Interviewer: What are the two sequences?

The target, a Uma2 family endonuclease from Cyanophyceae: MNPQRSPHAATTQCASDYLRERLMGQVIVRVQLPITLPPDSEPEPEIAIVRLELRKDFDRHPQPEDVLFLAEVADSTLNGDRTRKAKLYAKANISEYWVLDVNKRQVLGFRRSNGDRYGEEFTLSENDSIELSTFQGIVFSTGQLFP

The starting design, a 74-residue minibinder: NLTLALAFVAAYAEIYDVYRKDKDDIEALEEILAKIEKLIEKIYKNGSSPFARELRRELEFFKRFIKRRLRELQ

Predicted complex (target, then binder):
């Protein structure tokens, strides 16, 4: 399957638009753009939510301290996204990371990094709702992330 | 150009704050839309950095959202 064509691309667009709408005025939502993780990794997460305030990195990619939330959209990449990438983001102390499973229409969520791995993992189905850890008081419907 | 980036961020946040207070007022939304368009133009004239492009993209989304909201209220 072409990773950008059908359910993957539709989910990326749907989820990023939903997150933008719910967090408008408070963040910048980046889609498939690089972030810089120490010591020298520059992944391109499917969706990154970065803080809107103060940008000393005006000419640089966001750093871990700028990143409030990351998501990957997984069609054929689920295993790598939930293992290798989760470890990468935990080591960078990214506070919250989700894998959007396009086939199951589920969220596999990760929180509470200890600098090596995430200490909290959870699964949300379409009918679940959740608040992002950084945005208490804003409720997101899991089903609205998927087309 | 950090000083310009801070000014653009502050302007965006201010426009959103006005929207939040008057989100159902057609006249207020039309004024907000004009402010958004003016800020997009100002950023375009004064910034070609990746951050300026990202901020313009957020403002373009906000513009489309306000236009949709105006259609819903009319």
């Amino acid at each position: 399957m072409n990773p950008q064509r059908s359910p993957h691309a539709a989910t990326t667009q749907c989820a990023s638009d939903y997150l933008r709408e719910r967090l408008m005025g408070q963040v910048i939502v980046r889609v498939q753009l690089p972030i810089t993780l120490p010591p020298d990794s520059e992944p391109e997460p499917e969706i990154a939510i970065v803080r809107l305030e103060l940008r000393k990195d005006f000419d640089r990619h966001p750093q871990p301290e700028d990143v409030l939330f990351l998501a990957e959209v997984a069609d054929s990449t689920l295993n790598g996204d939930r293992t290798r990438k989760a470890k990468l983001y935990a080591k960078a102390n990214i506070s919250e990371y989700w894998v959007l499973d396009v086939n199951k229409r589920q969220v596999l969520g990760f929180r509470r990094s200890n600098g090596d791995r995430y200490g909290e993992e959870f699964t949300l189905s379409e009918n679940d709702s959740i608040e992002l850890s950084t945005f208490q008081g804003i409720v997101f419907s899991t089903g609205q992330l998927f087309p | 150009n950090l000083t310009l980036a801070l000014a653009f961020v502050a302007a965006y946040a201010e426009i959103y704050d006005v929207y939040r207070k008057d989100k159902d007022d057609i006249e207020a939304l039309e004024e907000i839309l004009a402010k958004i368009e003016k800020l997009i133009e100002k950023i375009y004239k004064n910034g070609s950095s990746p951050f300026a492009r990202e901020l313009r993209r957020e403002l373009e989304f906000f513009k489309r959202f306000i236009k949709r909201r105006l259609r819903e209220l009319q």

And where do they meet?

Designer: The binder's first and third helices face the target. The first lies against the target's Met24, Gly25, Leu52, Leu54 and Phe58. The third runs along the target's strand residues Ile28, Val29 and Arg30 to a helix bearing Asp17, Arg20 and Glu21. All structures and outcomes here are computed by a structural model, plausible but untested by experiment.

Interviewer: Each mutant is built on the running best and compared with it. What does F65S do, in the third helix?

Designer: It is expected to make little difference. The binder's Phe65 rests against the target's Glu21 and Met24. Serine keeps the Met24 contact and hydrogen-bonds to Glu21, so a polar interaction may offset the lost ring. The starting design stays the running best.

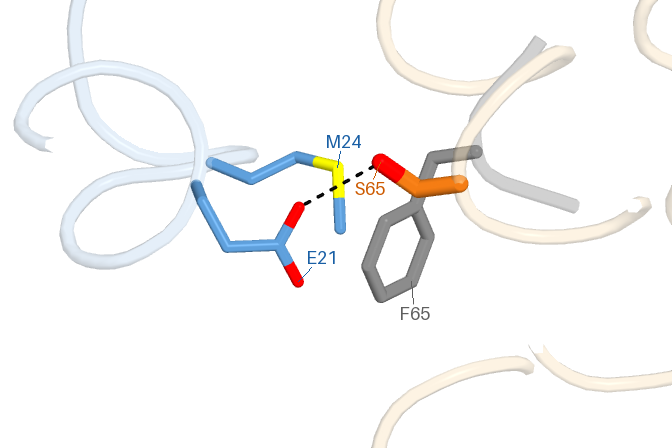
F65S near the target's Glu21 and Met24, with the old side chain gray, the new one orange and target residues blue. Only one of the repeated predictions is pictured each time, with dashes for its possible hydrogen bonds; only those that persist from model to model count as bonds in the text.

Interviewer: And L6F, in the first helix?

Designer: The prediction is about level, so it isn't kept. The binder's Leu6 touches the target's Leu54, whereas phenylalanine finds no lasting partner. The binder's Glu54 meanwhile picks up the target's Leu33. The contact at position 6 looks dispensable.

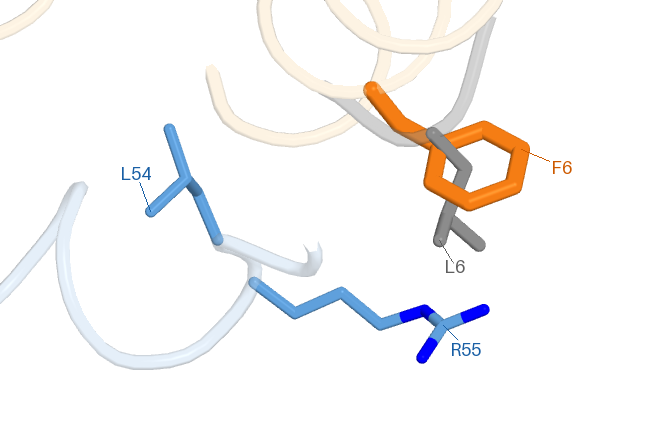
L6F with the target's Leu54 and Arg55.

Interviewer: What about Y12V/F61R?

Designer: That pair is expected to hurt badly. The binder's Tyr12 normally hydrogen-bonds to the target's Gly25 backbone and lies against Gly25 and Leu52, while its Phe61 covers the target's Asp17, Arg20, Glu21 and Met24. With both rings gone, the model cannot place the binder reliably. Either substitution could be responsible, and both are dropped.

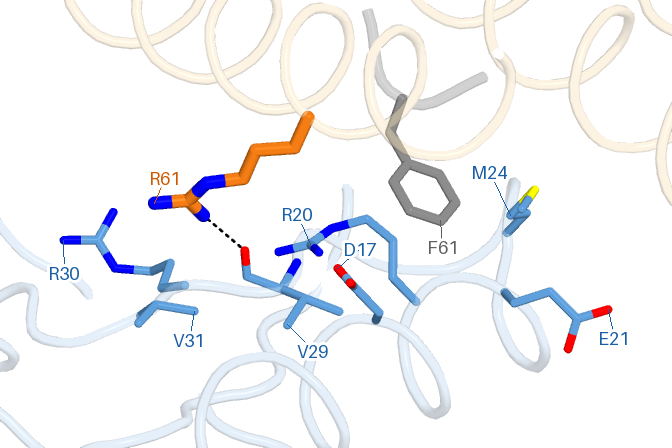
F61R among the target's Asp17, Arg20, Glu21 and Met24.

Interviewer: How does F51I fare, early in the third helix?

Designer: It is expected to hurt, and the binder keeps Phe51. That ring nestles against the target's Ile28 and Phe58, and with isoleucine the binder's placement becomes uncertain. I infer that greasiness alone is insufficient here, since a shorter, branched side chain cannot offer the same broad, flat face.

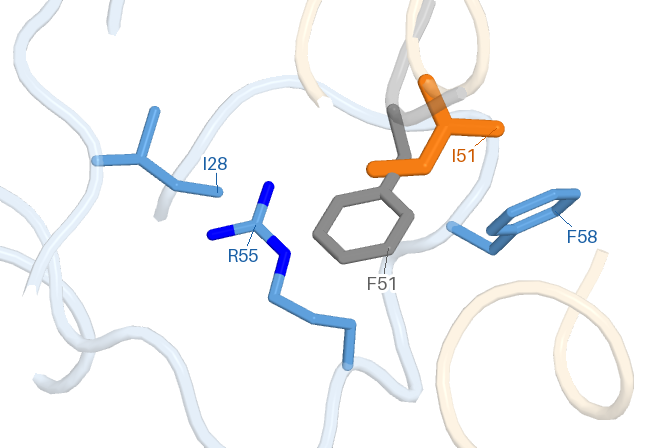
F51I laid onto the earlier design's pose, with the target's Ile28, Arg55 and Phe58.

Interviewer: And E58I, midway along that helix?

Designer: This one is expected to hurt and is discarded. The binder's Glu58 forms a salt bridge with the target's Arg20, hydrogen-bonds to the Val29 backbone and leans on Ile28. Isoleucine can make neither polar interaction, which may be why no dependable binding arrangement emerges.

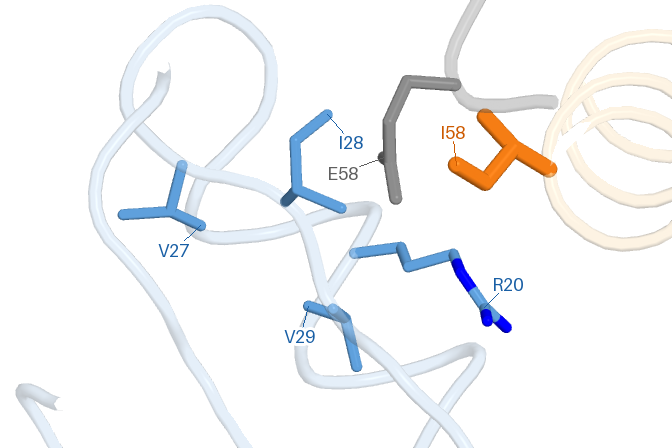
E58I with the target's Arg20, Val27, Ile28 and Val29.

Interviewer: What happens with E58K/R68A?

Designer: Together they are expected to hurt severely, so neither stays. The binder gives up the partners for two salt bridges, Glu58 for the target's Arg20 and Arg68 for the target's Glu21, and no longer docks convincingly. Lysine could also repel Arg20, though this mutant can't apportion the damage.

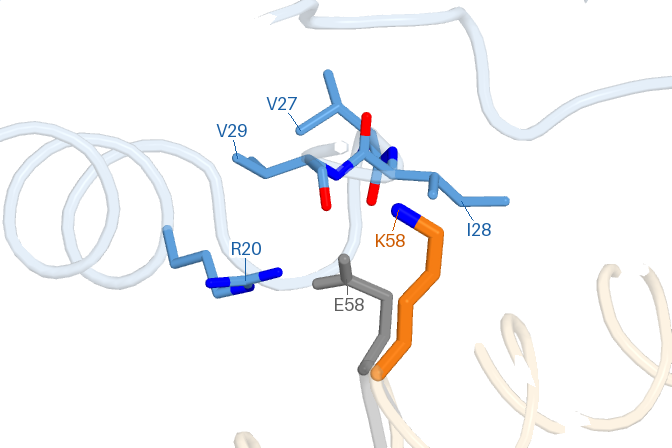
E58K laid onto the earlier design's pose, with the target's Arg20, Ile28 and Val29.

Interviewer: What of P50I, at the start of the third helix?

Designer: It is expected to help, and becomes the running best. The binder's Pro50 only grazes the target's Phe58 and Asp59. Isoleucine settles against Asp59 and hydrogen-bonds to it through the binder's backbone. Proline has no backbone NH to donate, so freeing that group plausibly contributes. Elsewhere, the binder's Tyr16 gains a hydrogen bond to the target's Met24 backbone, while its Val9 slips off the target's Leu52.

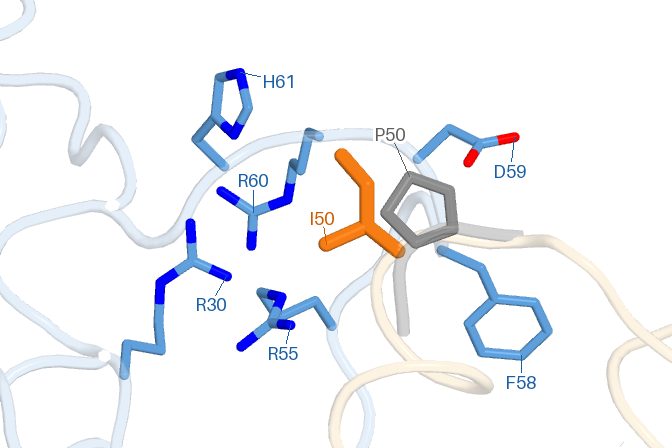
P50I with the target's Phe58, Asp59, Arg60 and His61.

Interviewer: With that in place, how does Y12E/E58S do?

Designer: It is expected to hurt a great deal and is set aside. The binder loses the tyrosine that reaches the target's Gly25 and Leu52, along with the glutamate that engages Arg20 and Val29. Its position on the target becomes unreliable. Glutamate lacks the ring and serine the charge and reach, but their effects can't be separated.

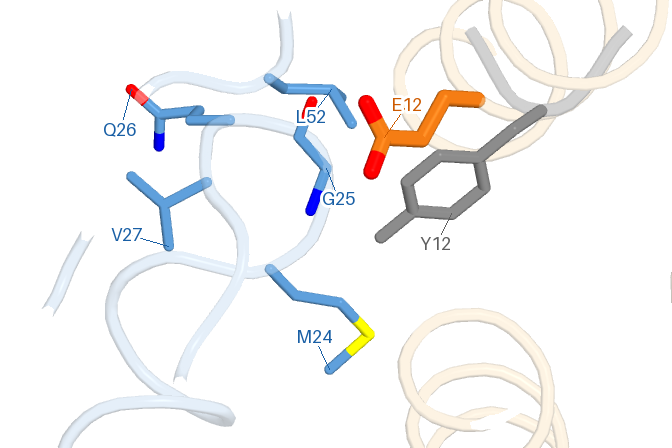
Y12E laid onto the earlier design's pose, with the target's Met24, Gly25 and Leu52.

Interviewer: And A13K, in the first helix?

Designer: Lysine is expected to help, giving a new running best. The binder's Ala13 has no consistent contact, but Lys13 reaches the target's Leu52, probably using the hydrocarbon stretch of its side chain. The binder's Ala5 also gains the target's Leu54, and its Ile50 gains the target's His61, although Tyr16 gives up its new hydrogen bond.

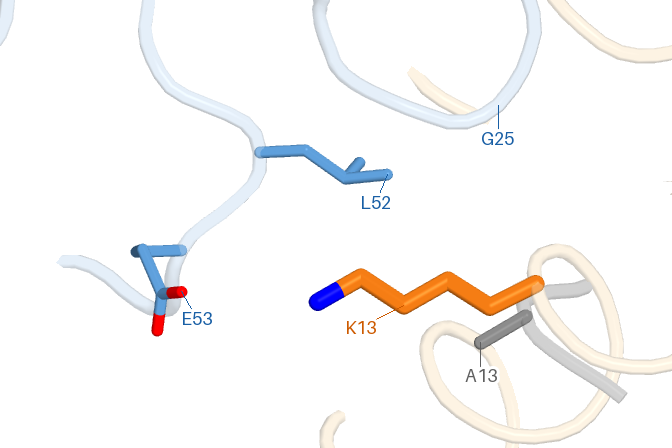
A13K with the target's Gly25, Leu52 and Glu53.

Interviewer: What does R57P do, within the third helix?

Designer: It is expected to hurt, so arginine stays. The binder's Arg57 sits near the target's like-charged Arg30, whereas proline just brushes the target's Arg20. The binder's Arg64 gains a salt bridge to the target's Asp17, but its Ser49 and Ile50 lose their links to the target's Phe58, and its Ala5 leaves the target's Leu54. Proline may distort the helix, though that would be specific to this replacement.

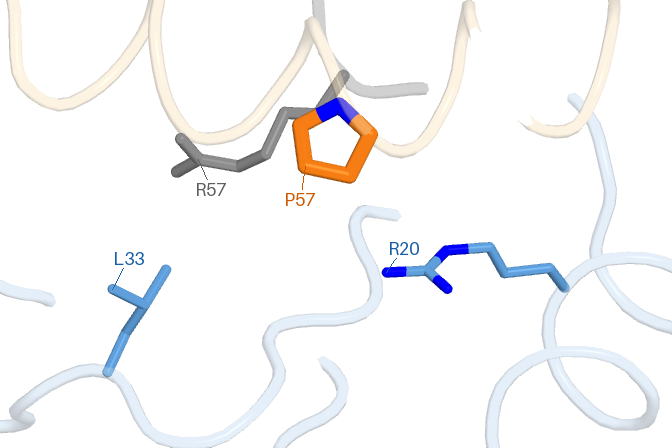
R57P with the target's Arg20 and Leu33.

Interviewer: And R68P, further along?

Designer: That substitution is expected to hurt and isn't carried forward. The salt bridge from the binder's Arg68 to the target's Glu21 disappears with nothing in its place, and the binder's Phe51 loses touch with the target's Glu53. The missing charge and proline's poor fit in a helix could both matter.

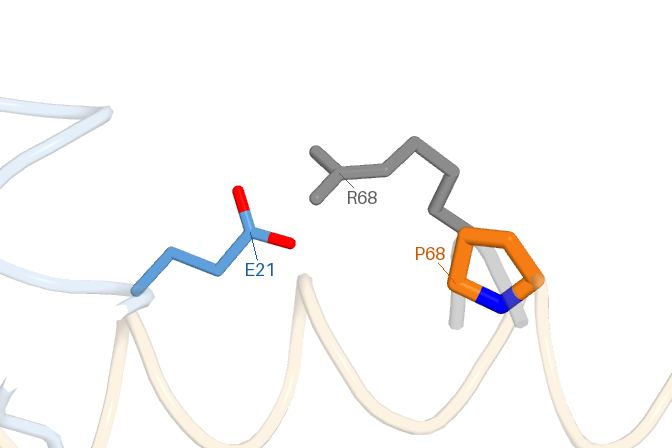
R68P with the target's Glu21.

Interviewer: How about E58L?

Designer: Leucine is expected to hurt heavily and is dropped. It merely skims the target's Val27, forfeiting the glutamate's contacts with Arg20, Ile28 and Val29. The binder's Ile50 also loses its backbone hydrogen bond with the target's Phe58, and its Phe51 leaves the target's Glu53, though Tyr16 regains its hydrogen bond. Every replacement tried at position 58 removes the carboxylate, which suggests that this group is what the site needs.

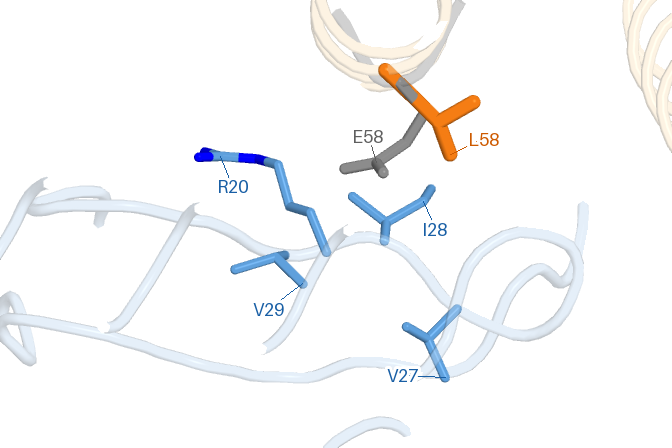
E58L with the target's Arg20, Val27, Ile28 and Val29.

Interviewer: What comes of A5M/E54D?

Designer: The pair is expected to help, and both substitutions join the running best. The binder's Met5 touches the target's Leu54, where alanine touched both Leu54 and Phe58. The binder's Asp54 does what glutamate did, lying against the target's Ile28 and Arg30 and forming salt bridges with Arg30 and Arg55. The contacts don't explain the gain, and neither substitution can be credited alone.

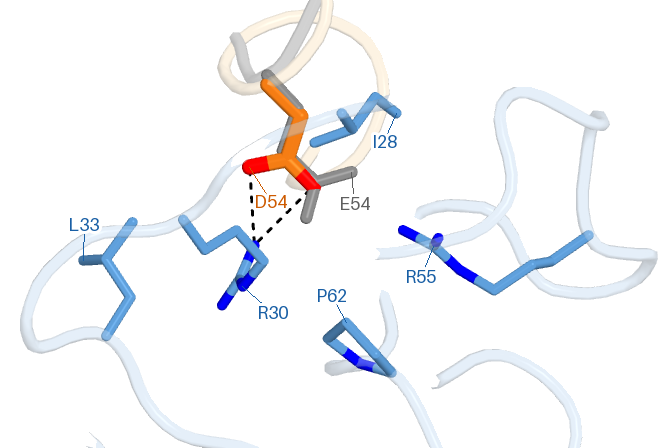
E54D with the target's Ile28, Arg30 and Arg55.

Interviewer: And F61L by itself?

Designer: It is expected to hurt sharply, so phenylalanine remains. The binder's ring spans the target's Asp17, Arg20, Glu21 and Met24, while leucine reaches only Arg20. The binder's Glu58 also stops packing against that arginine. A broad ring seems suited to covering the hydrocarbon parts of these side chains, which would fit the earlier mutant containing F61R too.

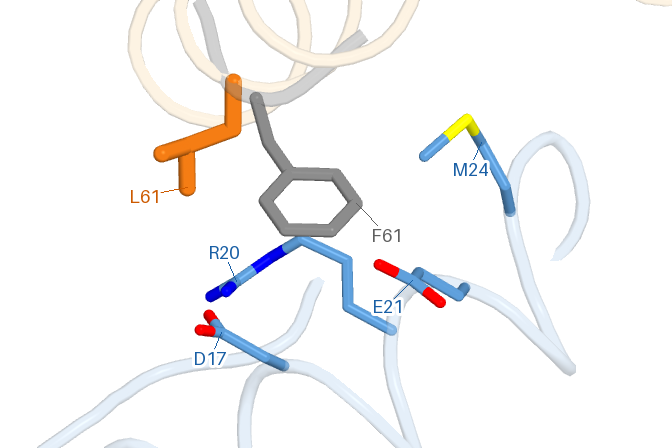
F61L with the target's Asp17, Arg20, Glu21 and Met24.

Interviewer: What about E41D/F62M?

Designer: No real change is expected, and the running best stands. The binder's position 41, in the second helix, makes no regular target contact with either acid. Its Met62 lies against the target's Met24 as phenylalanine did, suggesting that another hydrophobic side chain can serve. The binder's Val9, back on the target's Leu52 in the running best, loses that contact again.

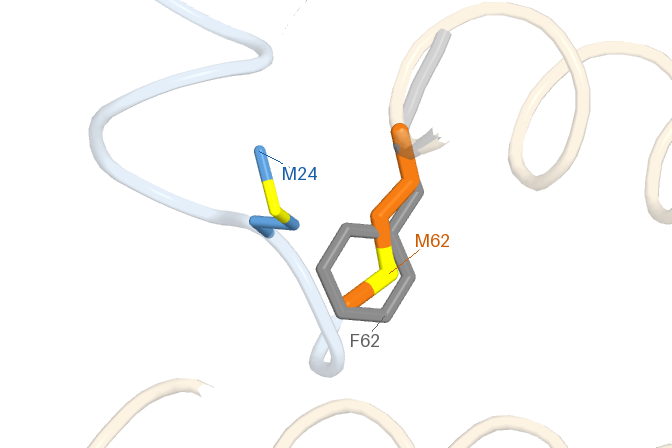
F62M with the target's Met24.

Interviewer: How does R57Y turn out?

Designer: Tyrosine is expected to hurt and isn't adopted. It removes the positive charge near the target's Arg30 but makes no stable contact itself. The binder's Lys13 gains a salt bridge with the target's Glu53, and its Phe51 trades the target's Glu53 for Leu52. These shifts don't explain the decline. With both proline and tyrosine faring worse, an apparent charge clash is evidently not reason enough to replace a residue.

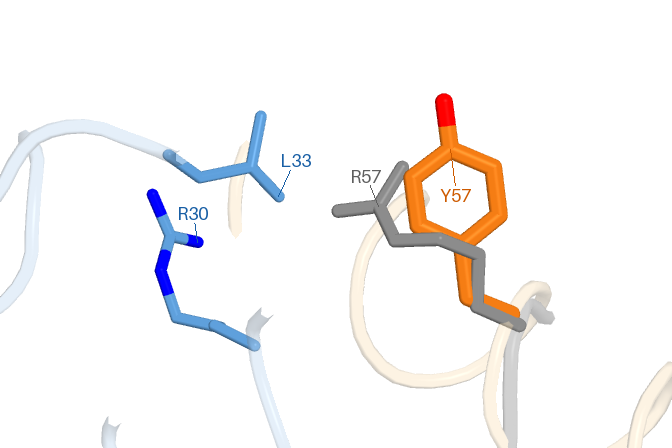
R57Y with the target's Arg30 and Leu33.

Interviewer: And L2E, near the binder's N-terminus?

Designer: The expected effect is about neutral, so leucine stays. Both side chains touch the target's Leu54. This position may be exposed enough for glutamate to make that contact while keeping its charge in water.

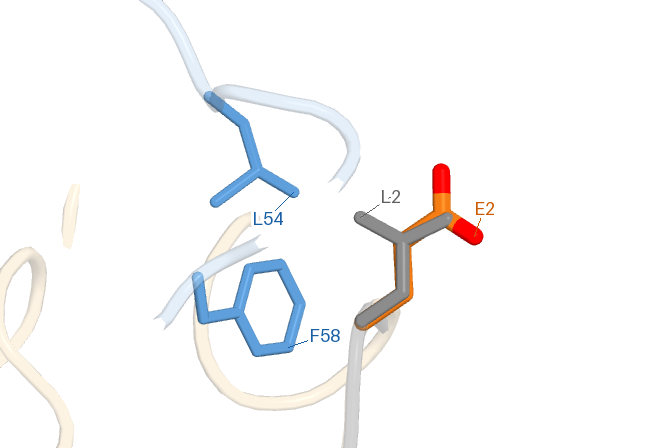
L2E with the target's Leu54 and Phe58.

Interviewer: Which design comes out best overall?

Designer: The one carrying A5M/A13K/P50I/E54D. It is predicted to be far better than the start, with a confidently modelled interface.

Its sequence is: NLTLMLAFVAAYKEIYDVYRKDKDDIEALEEILAKIEKLIEKIYKNGSSIFARDLRRELEFFKRFIKRRLRELQ

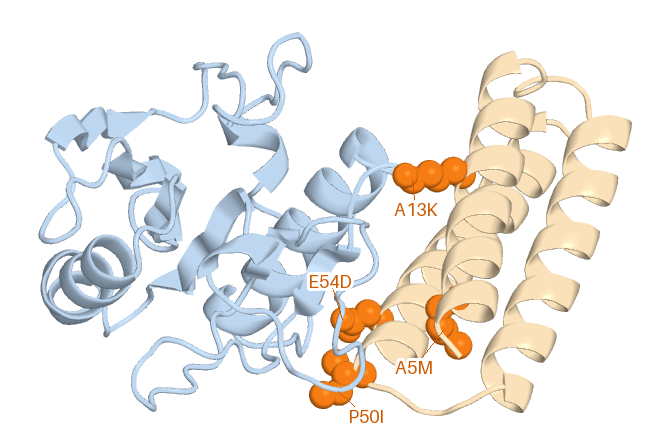
The final complex, with the target pale blue, the binder pale orange and side chains that differ from the start as orange spheres.

Interviewer: So what does this target want from a binder?

Designer: The predictions favor aromatic rings and well-placed charges along the binder's third helix. Phe51 lies against the target's Ile28 and Phe58, and Phe61 covers the patch from Asp17 to Met24. The binder's Glu58 supplies a carboxylate for the target's Arg20 and Val29 backbone, its Asp54 pairs with the target's Arg30 and Arg55, and its Arg68 meets the target's Glu21. At binder position 50, they prefer isoleucine to proline, with a backbone able to hydrogen-bond to the target's Asp59.

On the first helix, they favor Lys13 reaching the target's Leu52. The binder's Tyr12, beside the target's Gly25, looks worth keeping, though it is only ever changed alongside another residue, as is position 5, where methionine is carried forward. Binder positions 2, 6, 41, 62 and 65 tolerate the substitutions tried.

The predictions argue against swapping the rings at binder positions 51 and 61 for smaller aliphatic side chains, removing the acid at 58, replacing Arg57 merely because of its charge, or putting proline within the third helix.